A nanobody against an OmpR/PhoB-type domain-containing protein from Arcobacteraceae

Target sequence: MYYFDSKTITFNNCVVALTKKELEVLDILCKNINKNISYEYLKDIVWINKNISDSTVQNVVSRLKKKLDDINIENISNFGYVLKK

Starting nanobody (both chains are numbered sequentially): QVQLQESGGGLVQAGGSLRLSCAASGRTSSIIAMGWFRQAPGKEREFVAAINFLFDTIKYVDSVKGRFTISRDNSKNTVYLEMNSLKPEDTAVYYCGATTQIPRSISDIRAYHYWGQGTQVTVSS

The two are predicted to dock like this:
Amino acid sequence: MYYFDSKTITFNNCVVALTKKELEVLDILCKNINKNISYEYLKDIVWINKNISDSTVQNVVSRLKKKLDDINIENISNFGYVLKK
Amino acid sequence: QVQLQESGGGLVQAGGSLRLSCAASGRTSSIIAMGWFRQAPGKEREFVAAINFLFDTIKYVDSVKGRFTISRDNSKNTVYLEMNSLKPEDTAVYYCGATTQIPRSISDIRAYHYWGQGTQVTVSS
Repeated sequence: MYYFDSKTITFNNCVVALTKKELEVLDILCKNINKNISYEYLKDIVWINKNISDSTVQNVVSRLKKKLDDINIENISNFGYVLKK
Repeated sequence: QVQLQESGGGLVQAGGSLRLSCAASGRTSSIIAMGWFRQAPGKEREFVAAINFLFDTIKYVDSVKGRFTISRDNSKNTVYLEMNSLKPEDTAVYYCGATTQIPRSISDIRAYHYWGQGTQVTVSS
């Protein structure tokens, strides 16, 4: 059966490749399991010195949820996200 | 390079219990998930239980829910499978698997690239 590392396209889609922004957001959430993380905190750490919209953050989190079947990221209305154990 | 060593298999009567251990060595800090898989004679290796080390999530195959418990020690180099209420249908070689890449799902055997040699579990009626 075909198998590839994260730097190549996989035939079976059993491992995931994440963009730099996806990795950075994921790293913050994984280091803060069960803690609420604001949109502003993510923007400041991941998109340093840039004026970006909440929708940019939302799109990155949406892609993480779509790529990772085991992840439990909950939306905190008008605030941000929490990665639940 | 990651190496896996299973132990704890054996012969047990139906209704009995066993605890399997899987010790990881080598570049263990790179491990993203570890799990247990089993292969009965004439059948394909199937998922039993796994832990995702990034999200601290656990998954089980339905046929073992409520009877088997997967856990890991504080060192995070060893995972265990506590098997209770064993049935003859649980008879198989049990393999420990590990991956160093981010799996889409920890229940997908295709994501695992490191394997132990297996430990036999035989449940007699």

All structures and effects here are computed, not measured, with each outcome drawn from a comparison of predicted interfaces.

1. The first step changes the binder's CDR3: R to Y at position 104, S to H at 105 and I to V at 106. With these replacements, binding would probably be far weaker than in the starting design, which remains the parent, the best design so far. The binder's R104 forms a salt bridge with D69 in a target loop and hydrogen-bonds to the backbone of the target's N13 and K66. Y104 loses these links, keeping only its main-chain bonds to C14 and D69 and some close contacts. H105 adds a hydrogen bond to D69, and V106 preserves the hold on the target's D70. The lost charge is a plausible cause, though it is not isolated here.

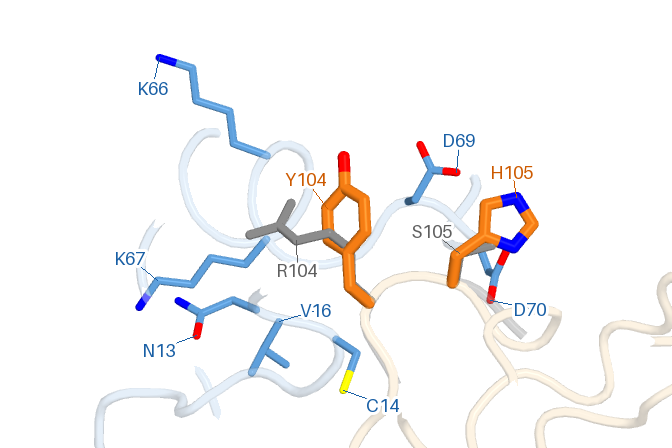
R to Y at 104 and S to H at 105 near the target's N13, K66 and D69, with old side chains gray, new ones orange and target residues blue. Dashes in these pictures mark polar contacts in a single prediction; the text counts only contacts that most of the models share.

2. Replacing A with W at position 111 in CDR3 is predicted to underperform the parent. The small A111 only grazes the target's C14 and V15, whereas W111 lies against V15 and V16. The binder shifts, gaining CDR2 contacts with the target's C30 and D70 but losing the main-chain hydrogen bonds from its I102 to V16 and its R104 to C14. The bulky ring appears to displace CDR3.

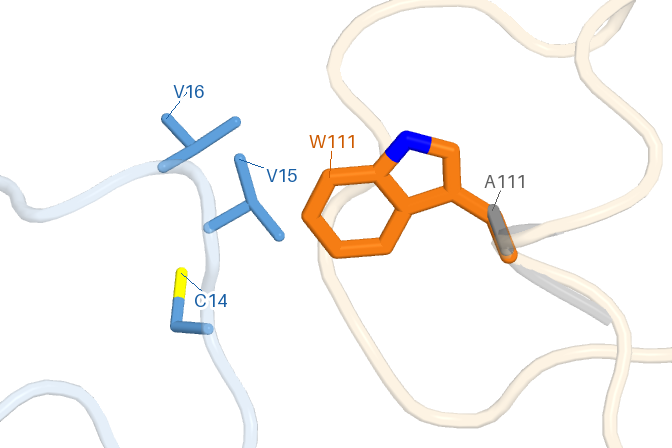
A to W at 111 beside the target's C14, V15 and V16, with the old binder laid onto the new pose.

3. S to Q at position 105, R to H at 110 and A to M at 111 send predicted binding sharply down. In the parent, these CDR3 residues meet the target's D69, C14 and, faintly, V15. The variant cannot be placed reliably on the target, so there are no new contacts to interpret.

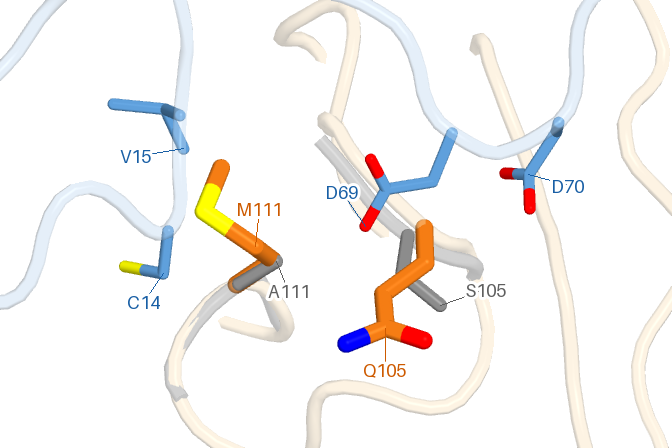
S to Q at 105 and A to M at 111, laid onto the parent's pose near the target's C14, V15 and D69.

4. With F to V at position 55 in CDR2, I to L at 102 and S to P at 105, binding would probably be severely compromised. The parent's F55 covers the target's helix residues L26 and C30 and loop residues D70 and I71, while I102 sits on V16. No dependable complex emerges. Valine offers less hydrophobic surface and proline constrains the backbone, but either explanation is conjecture.

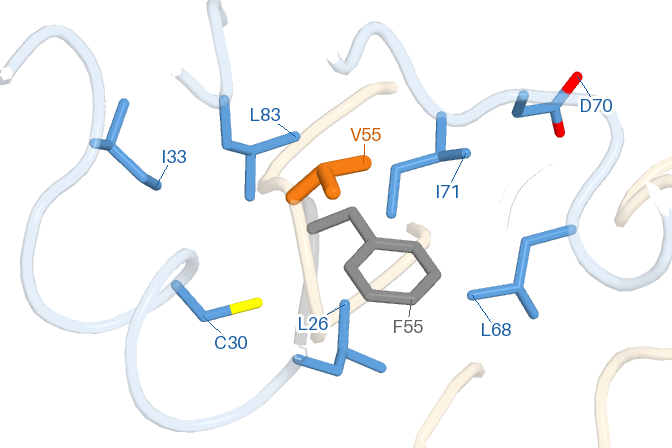
F to V at 55 among the target's L26, C30, D70 and I71.

5. R to M at position 104, on its own, falls short of the parent in predicted binding. M104 keeps the main-chain bonds to the target's C14 and D69 and touches V16, but loses the salt bridge and the bonds to N13 and K66. Methionine is long and flexible yet uncharged, which suggests that the positive tip matters here.

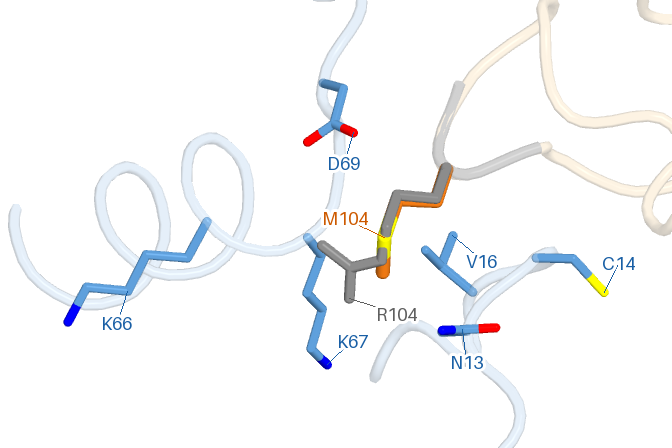
R to M at 104 near the target's N13, V16, K66 and D69.

6. Q to N at position 101 and I to L at 102, both in CDR3, leave predicted binding about level, and the parent stays. N101 still rests on the target's V15. L102 keeps its main-chain bond to V16 and also reaches the target's L18 and L68, without evident benefit to the pair.

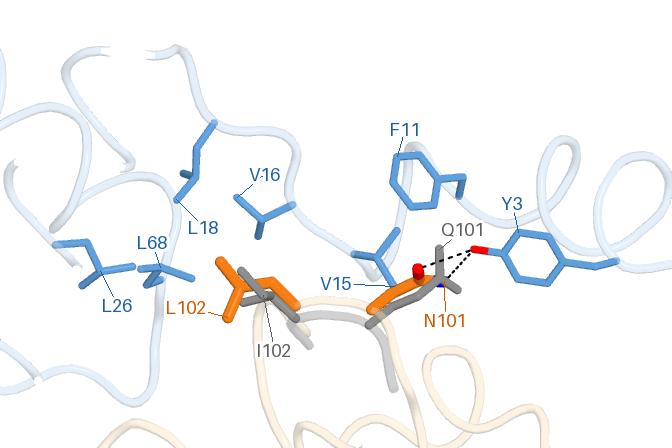
Q to N at 101 and I to L at 102 beside the target's V15, V16, L18 and L68.

7. If L to V at position 54 in CDR2 were combined with P to R at 103 and R to G at 104 in CDR3, binding would probably fall steeply. The parent's L54 skims the target's C30 and I33, and P103 skims C14, V15 and L68. The variant's placement is uncertain. Glycine removes the charged side chain at 104 and losing proline may loosen the loop, but their effects cannot be separated.

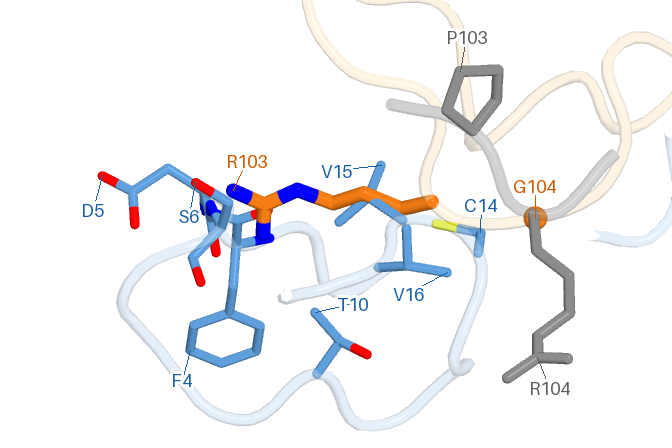
P to R at 103 and R to G at 104, laid onto the parent's pose near the target's C14, V15 and V16.

8. The pair F to L at position 55 and S to R at 105 is predicted to outperform the parent and takes its place. Where S105 merely touches the target's D69, R105 forms a salt bridge, so that two positive side chains now engage this acid. L55 keeps the target's L26, D70 and I71 but leaves C30, and the neighbouring L54 gains L26. The added charge pairing is an attractive explanation, although both replacements may contribute.

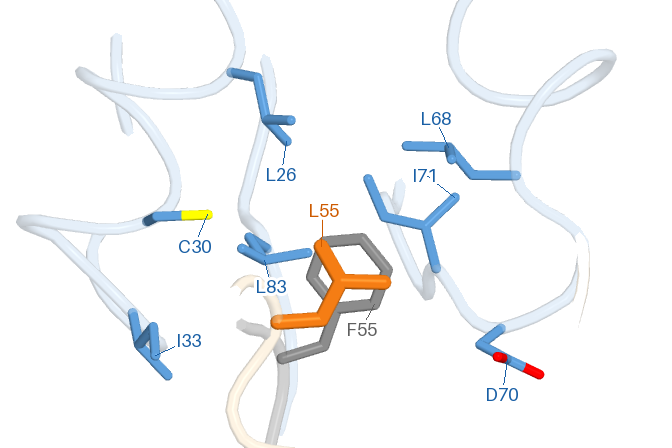
F to L at 55 among the target's L26, C30, D70 and I71.

9. I to W at position 102 moves predicted binding up, and this design becomes the parent. I102 lies against the target's V16 and L18. W102 keeps the main-chain bond to V16 and spreads across L18, L26 and L68, while the binder's L54 gives up L26. The broad indole ring probably covers this leucine cluster better than isoleucine can.

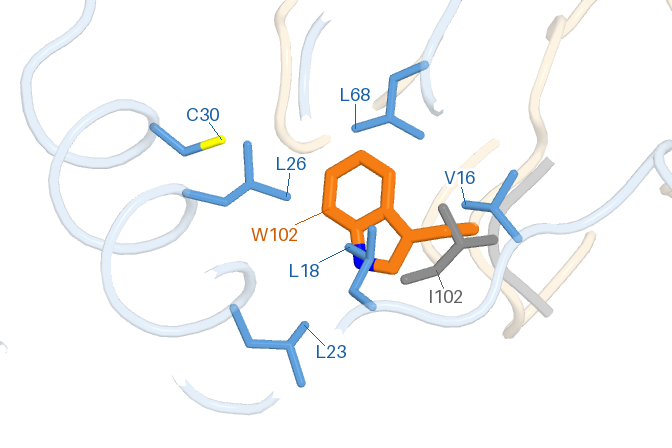
I to W at 102 among the target's V16, L18, L26 and L68.

10. With R to K at position 104, binding would probably be little changed, so the parent is kept. K104 retains the salt bridge to the target's D69, both main-chain bonds and the bond to the K66 backbone, losing those to N13 and K67. Read alongside step 5, this suggests that positive charge matters more than arginine's extra hydrogen bonds.

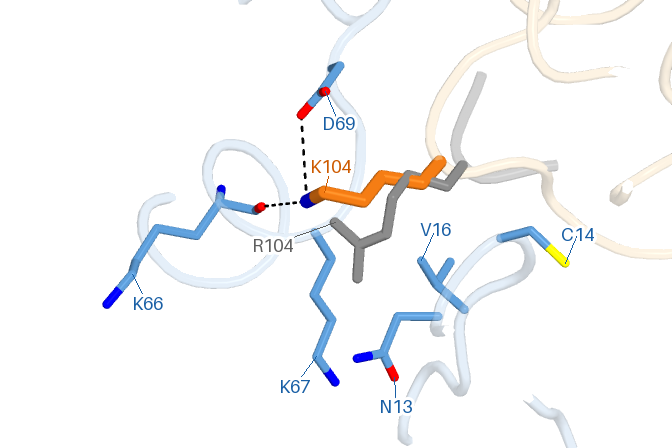
R to K at 104 near the target's N13, K66, K67 and D69.

11. The set L to S at position 55, P to R at 103 and R to K at 104 is predicted to trail the parent badly. No trustworthy binding arrangement is found. Since K104 alone is tolerated, suspicion falls on the other two: small, polar serine replaces a leucine lying on the target's D70, I71 and L83, and arginine replaces a rigid proline.

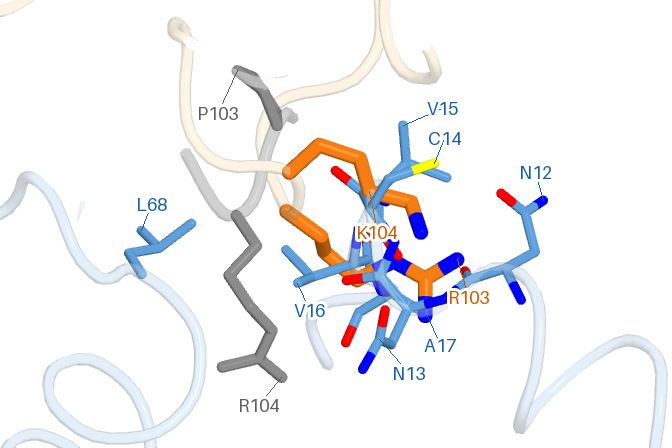
P to R at 103 and R to K at 104, laid onto the parent's pose near the target's C14, V15 and V16.

12. L to M at position 54 and D to A at 56 in CDR2, with R to K at 104, raise predicted binding, and all three are carried forward. M54, like leucine, only brushes the target's C30 and I33. A56 still touches the target's K85 but gives up a salt bridge to it and a contact with I33. K104 behaves as in step 10, and the binder's A111 settles against C14. These contacts do not explain the gain, which probably involves CDR2, since K104 alone is neutral.

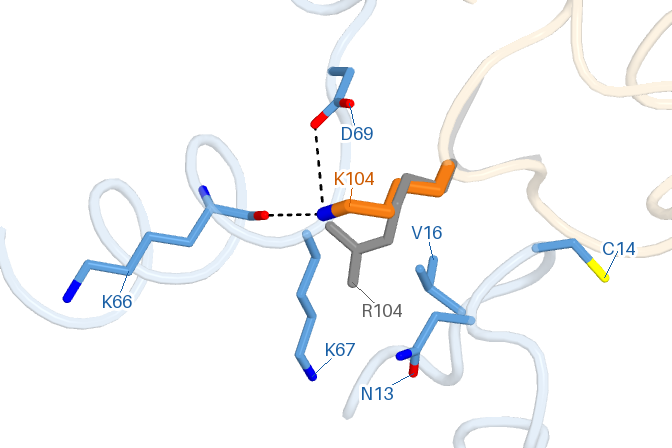
R to K at 104 beside the target's C14, K66 and D69.

13. If L to V at position 55 and W to I at 102 were made together, binding would probably weaken. I102 returns to the target's V16 and L18, abandoning L26 and L68. V55 trades the target's D70 for L26 and C30, and the binder's M54 and T57 pick up L26 and D70. The loss agrees with the advantage of tryptophan in step 9, though valine may share the blame.

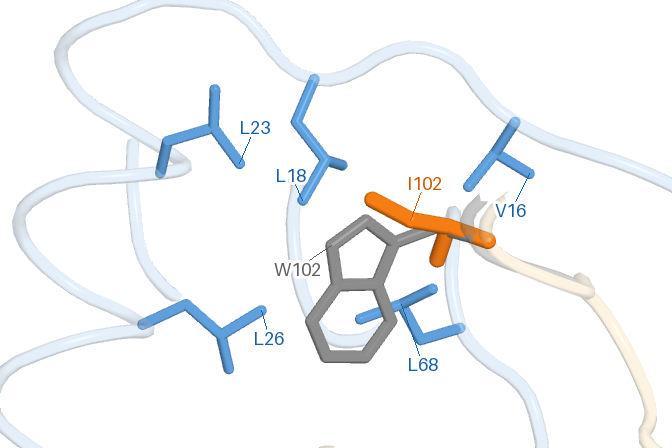
W to I at 102 among the target's V16, L18, L26 and L68.

14. Q to A at position 101 roughly matches the parent in predicted binding and is not adopted. Alanine touches the target's V15 just as glutamine does, so the amide seems to add little.

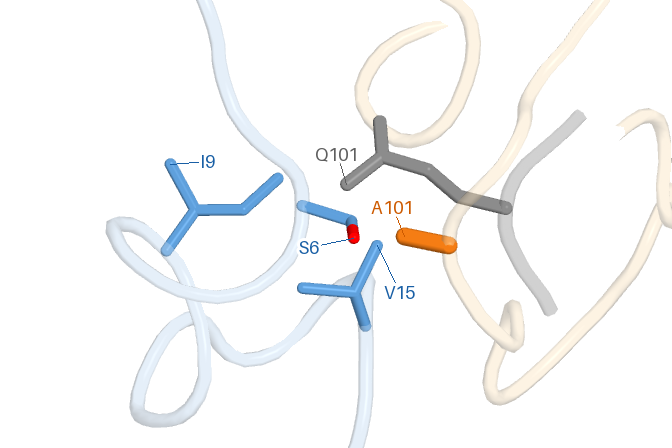
Q to A at 101 beside the target's V15.

15. K to Y at position 59 in CDR2 and Q to V at 101 bring predicted binding far below the parent's. K59 hardly reaches the target's D70, whereas Y59 lies against it and bonds to its backbone. V101 stays on the target's V15. Elsewhere, the binder's L55 loses D70, and T57 takes over K85 from A56. These small exchanges do not account for so large a drop.

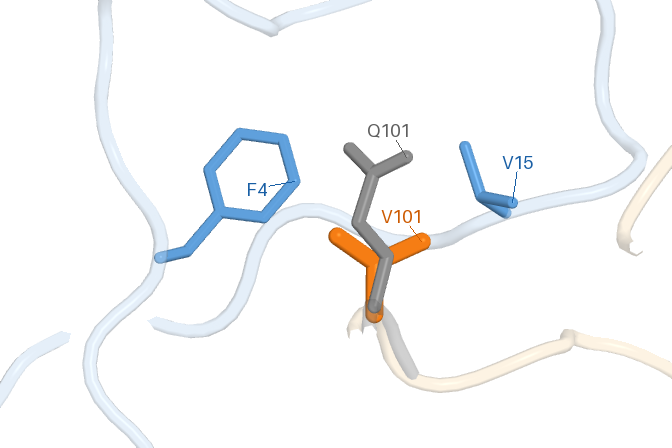
Q to V at 101 near the target's F4 and V15.

16. With K to R at position 104, I to F at 106 and R to M at 110, binding would probably be much poorer. R104 keeps the salt bridge to the target's D69, F106 adds contact with D70, and M110 still touches C14. The binder's K59 even gains a salt bridge to D70, so the contacts offer no explanation. Because R and K perform alike in step 10, positions 106 and 110 are the likelier source.

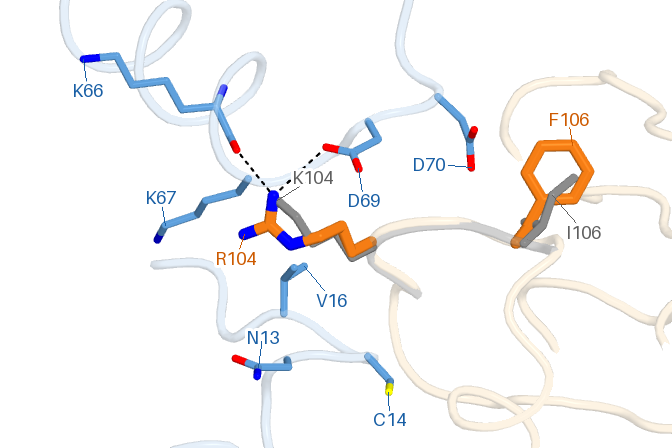
K to R at 104 and I to F at 106 near the target's K66, D69 and D70.

17. R to I at position 105 is predicted to fall far short of the parent. Isoleucine cannot pair with the target's D69 and only grazes C14. The binder moves, pressing M54 against the target's helix at L26, D27 and C30, while its L55, A56 and W102 lose D70, K85 and L18 respectively. This single replacement suggests that R105 helps anchor the whole arrangement.

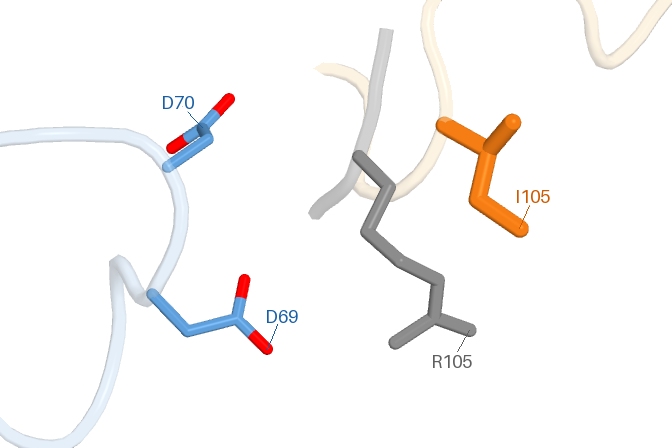
R to I at 105 beside the target's D69 and D70.

18. L to G at position 55, P to L at 103 and K to T at 104 lower predicted binding drastically. The binder has no reliable position on the target. Glycine removes the side chain lying on the target's D70 and I71, threonine removes a charge facing D69, and the proline is gone, so several causes are possible.

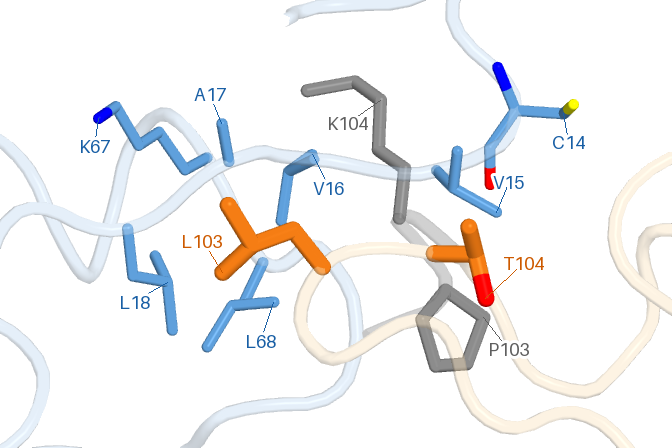
P to L at 103 and K to T at 104, laid onto the parent's pose near the target's C14, V16 and L68.

19. If T to S at position 57 in CDR2, W to L at 102 and K to R at 104 were made, binding would probably decline, so the parent stands. S57 touches the target's D70 more closely than threonine does, and R104 preserves the salt bridge to D69. L102 meets the target's V16, L18 and L68 but not L26. Losing the large ring is a likely cause, though the replacements are not separated.

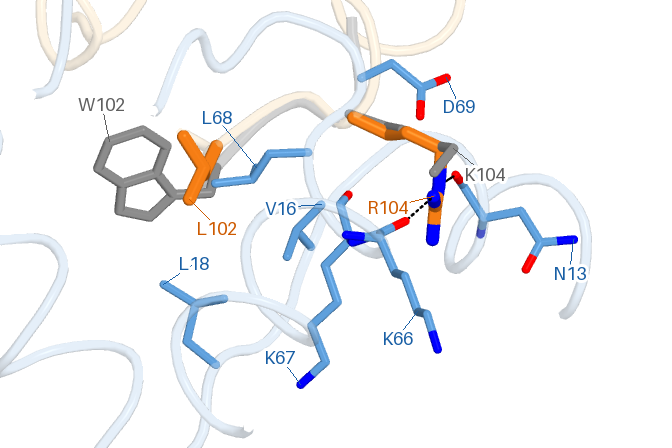
W to L at 102 and K to R at 104 near the target's V16, L18, L68 and D69.

The best design overall comes from step 12 and carries M54, L55, A56, W102, K104 and R105. Its interface is modelled with confidence, and it is predicted to bind far better than the start.

Final sequence: QVQLQESGGGLVQAGGSLRLSCAASGRTSSIIAMGWFRQAPGKEREFVAAINFMLATIKYVDSVKGRFTISRDNSKNTVYLEMNSLKPEDTAVYYCGATTQWPKRISDIRAYHYWGQGTQVTVSS

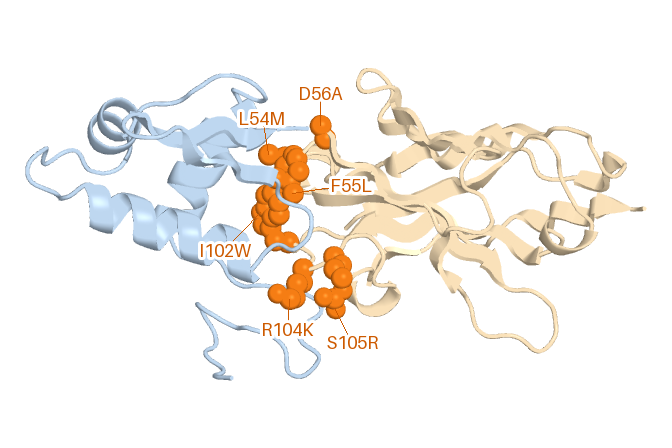
The final complex, with the target pale blue, the binder pale orange and side chains that differ from the start as orange spheres.

The predictions favor a binder whose CDR3 carries the interface, with main-chain hydrogen bonds from positions 102, 104 and 106 to the target's V16, C14, D69 and D70. They favor tryptophan at 102, over the target's L18, L26 and L68, and two positive side chains at the target's D69: lysine or arginine at 104 and arginine at 105. In CDR2, a hydrophobic residue such as leucine suits position 55, against the target's D70 and I71. Position 101 tolerates glutamine, asparagine or alanine, and the binder's position 56 need not pair its charge with the target's K85.

The predictions argue against uncharged replacements at 104, isoleucine at 105, a smaller side chain at 102 and a bulky ring at 111. Replacing the binder's P103, I106 or R110, or shrinking 55 below leucine, also accompanies predicted losses, but only in combinations, so those warnings are less certain.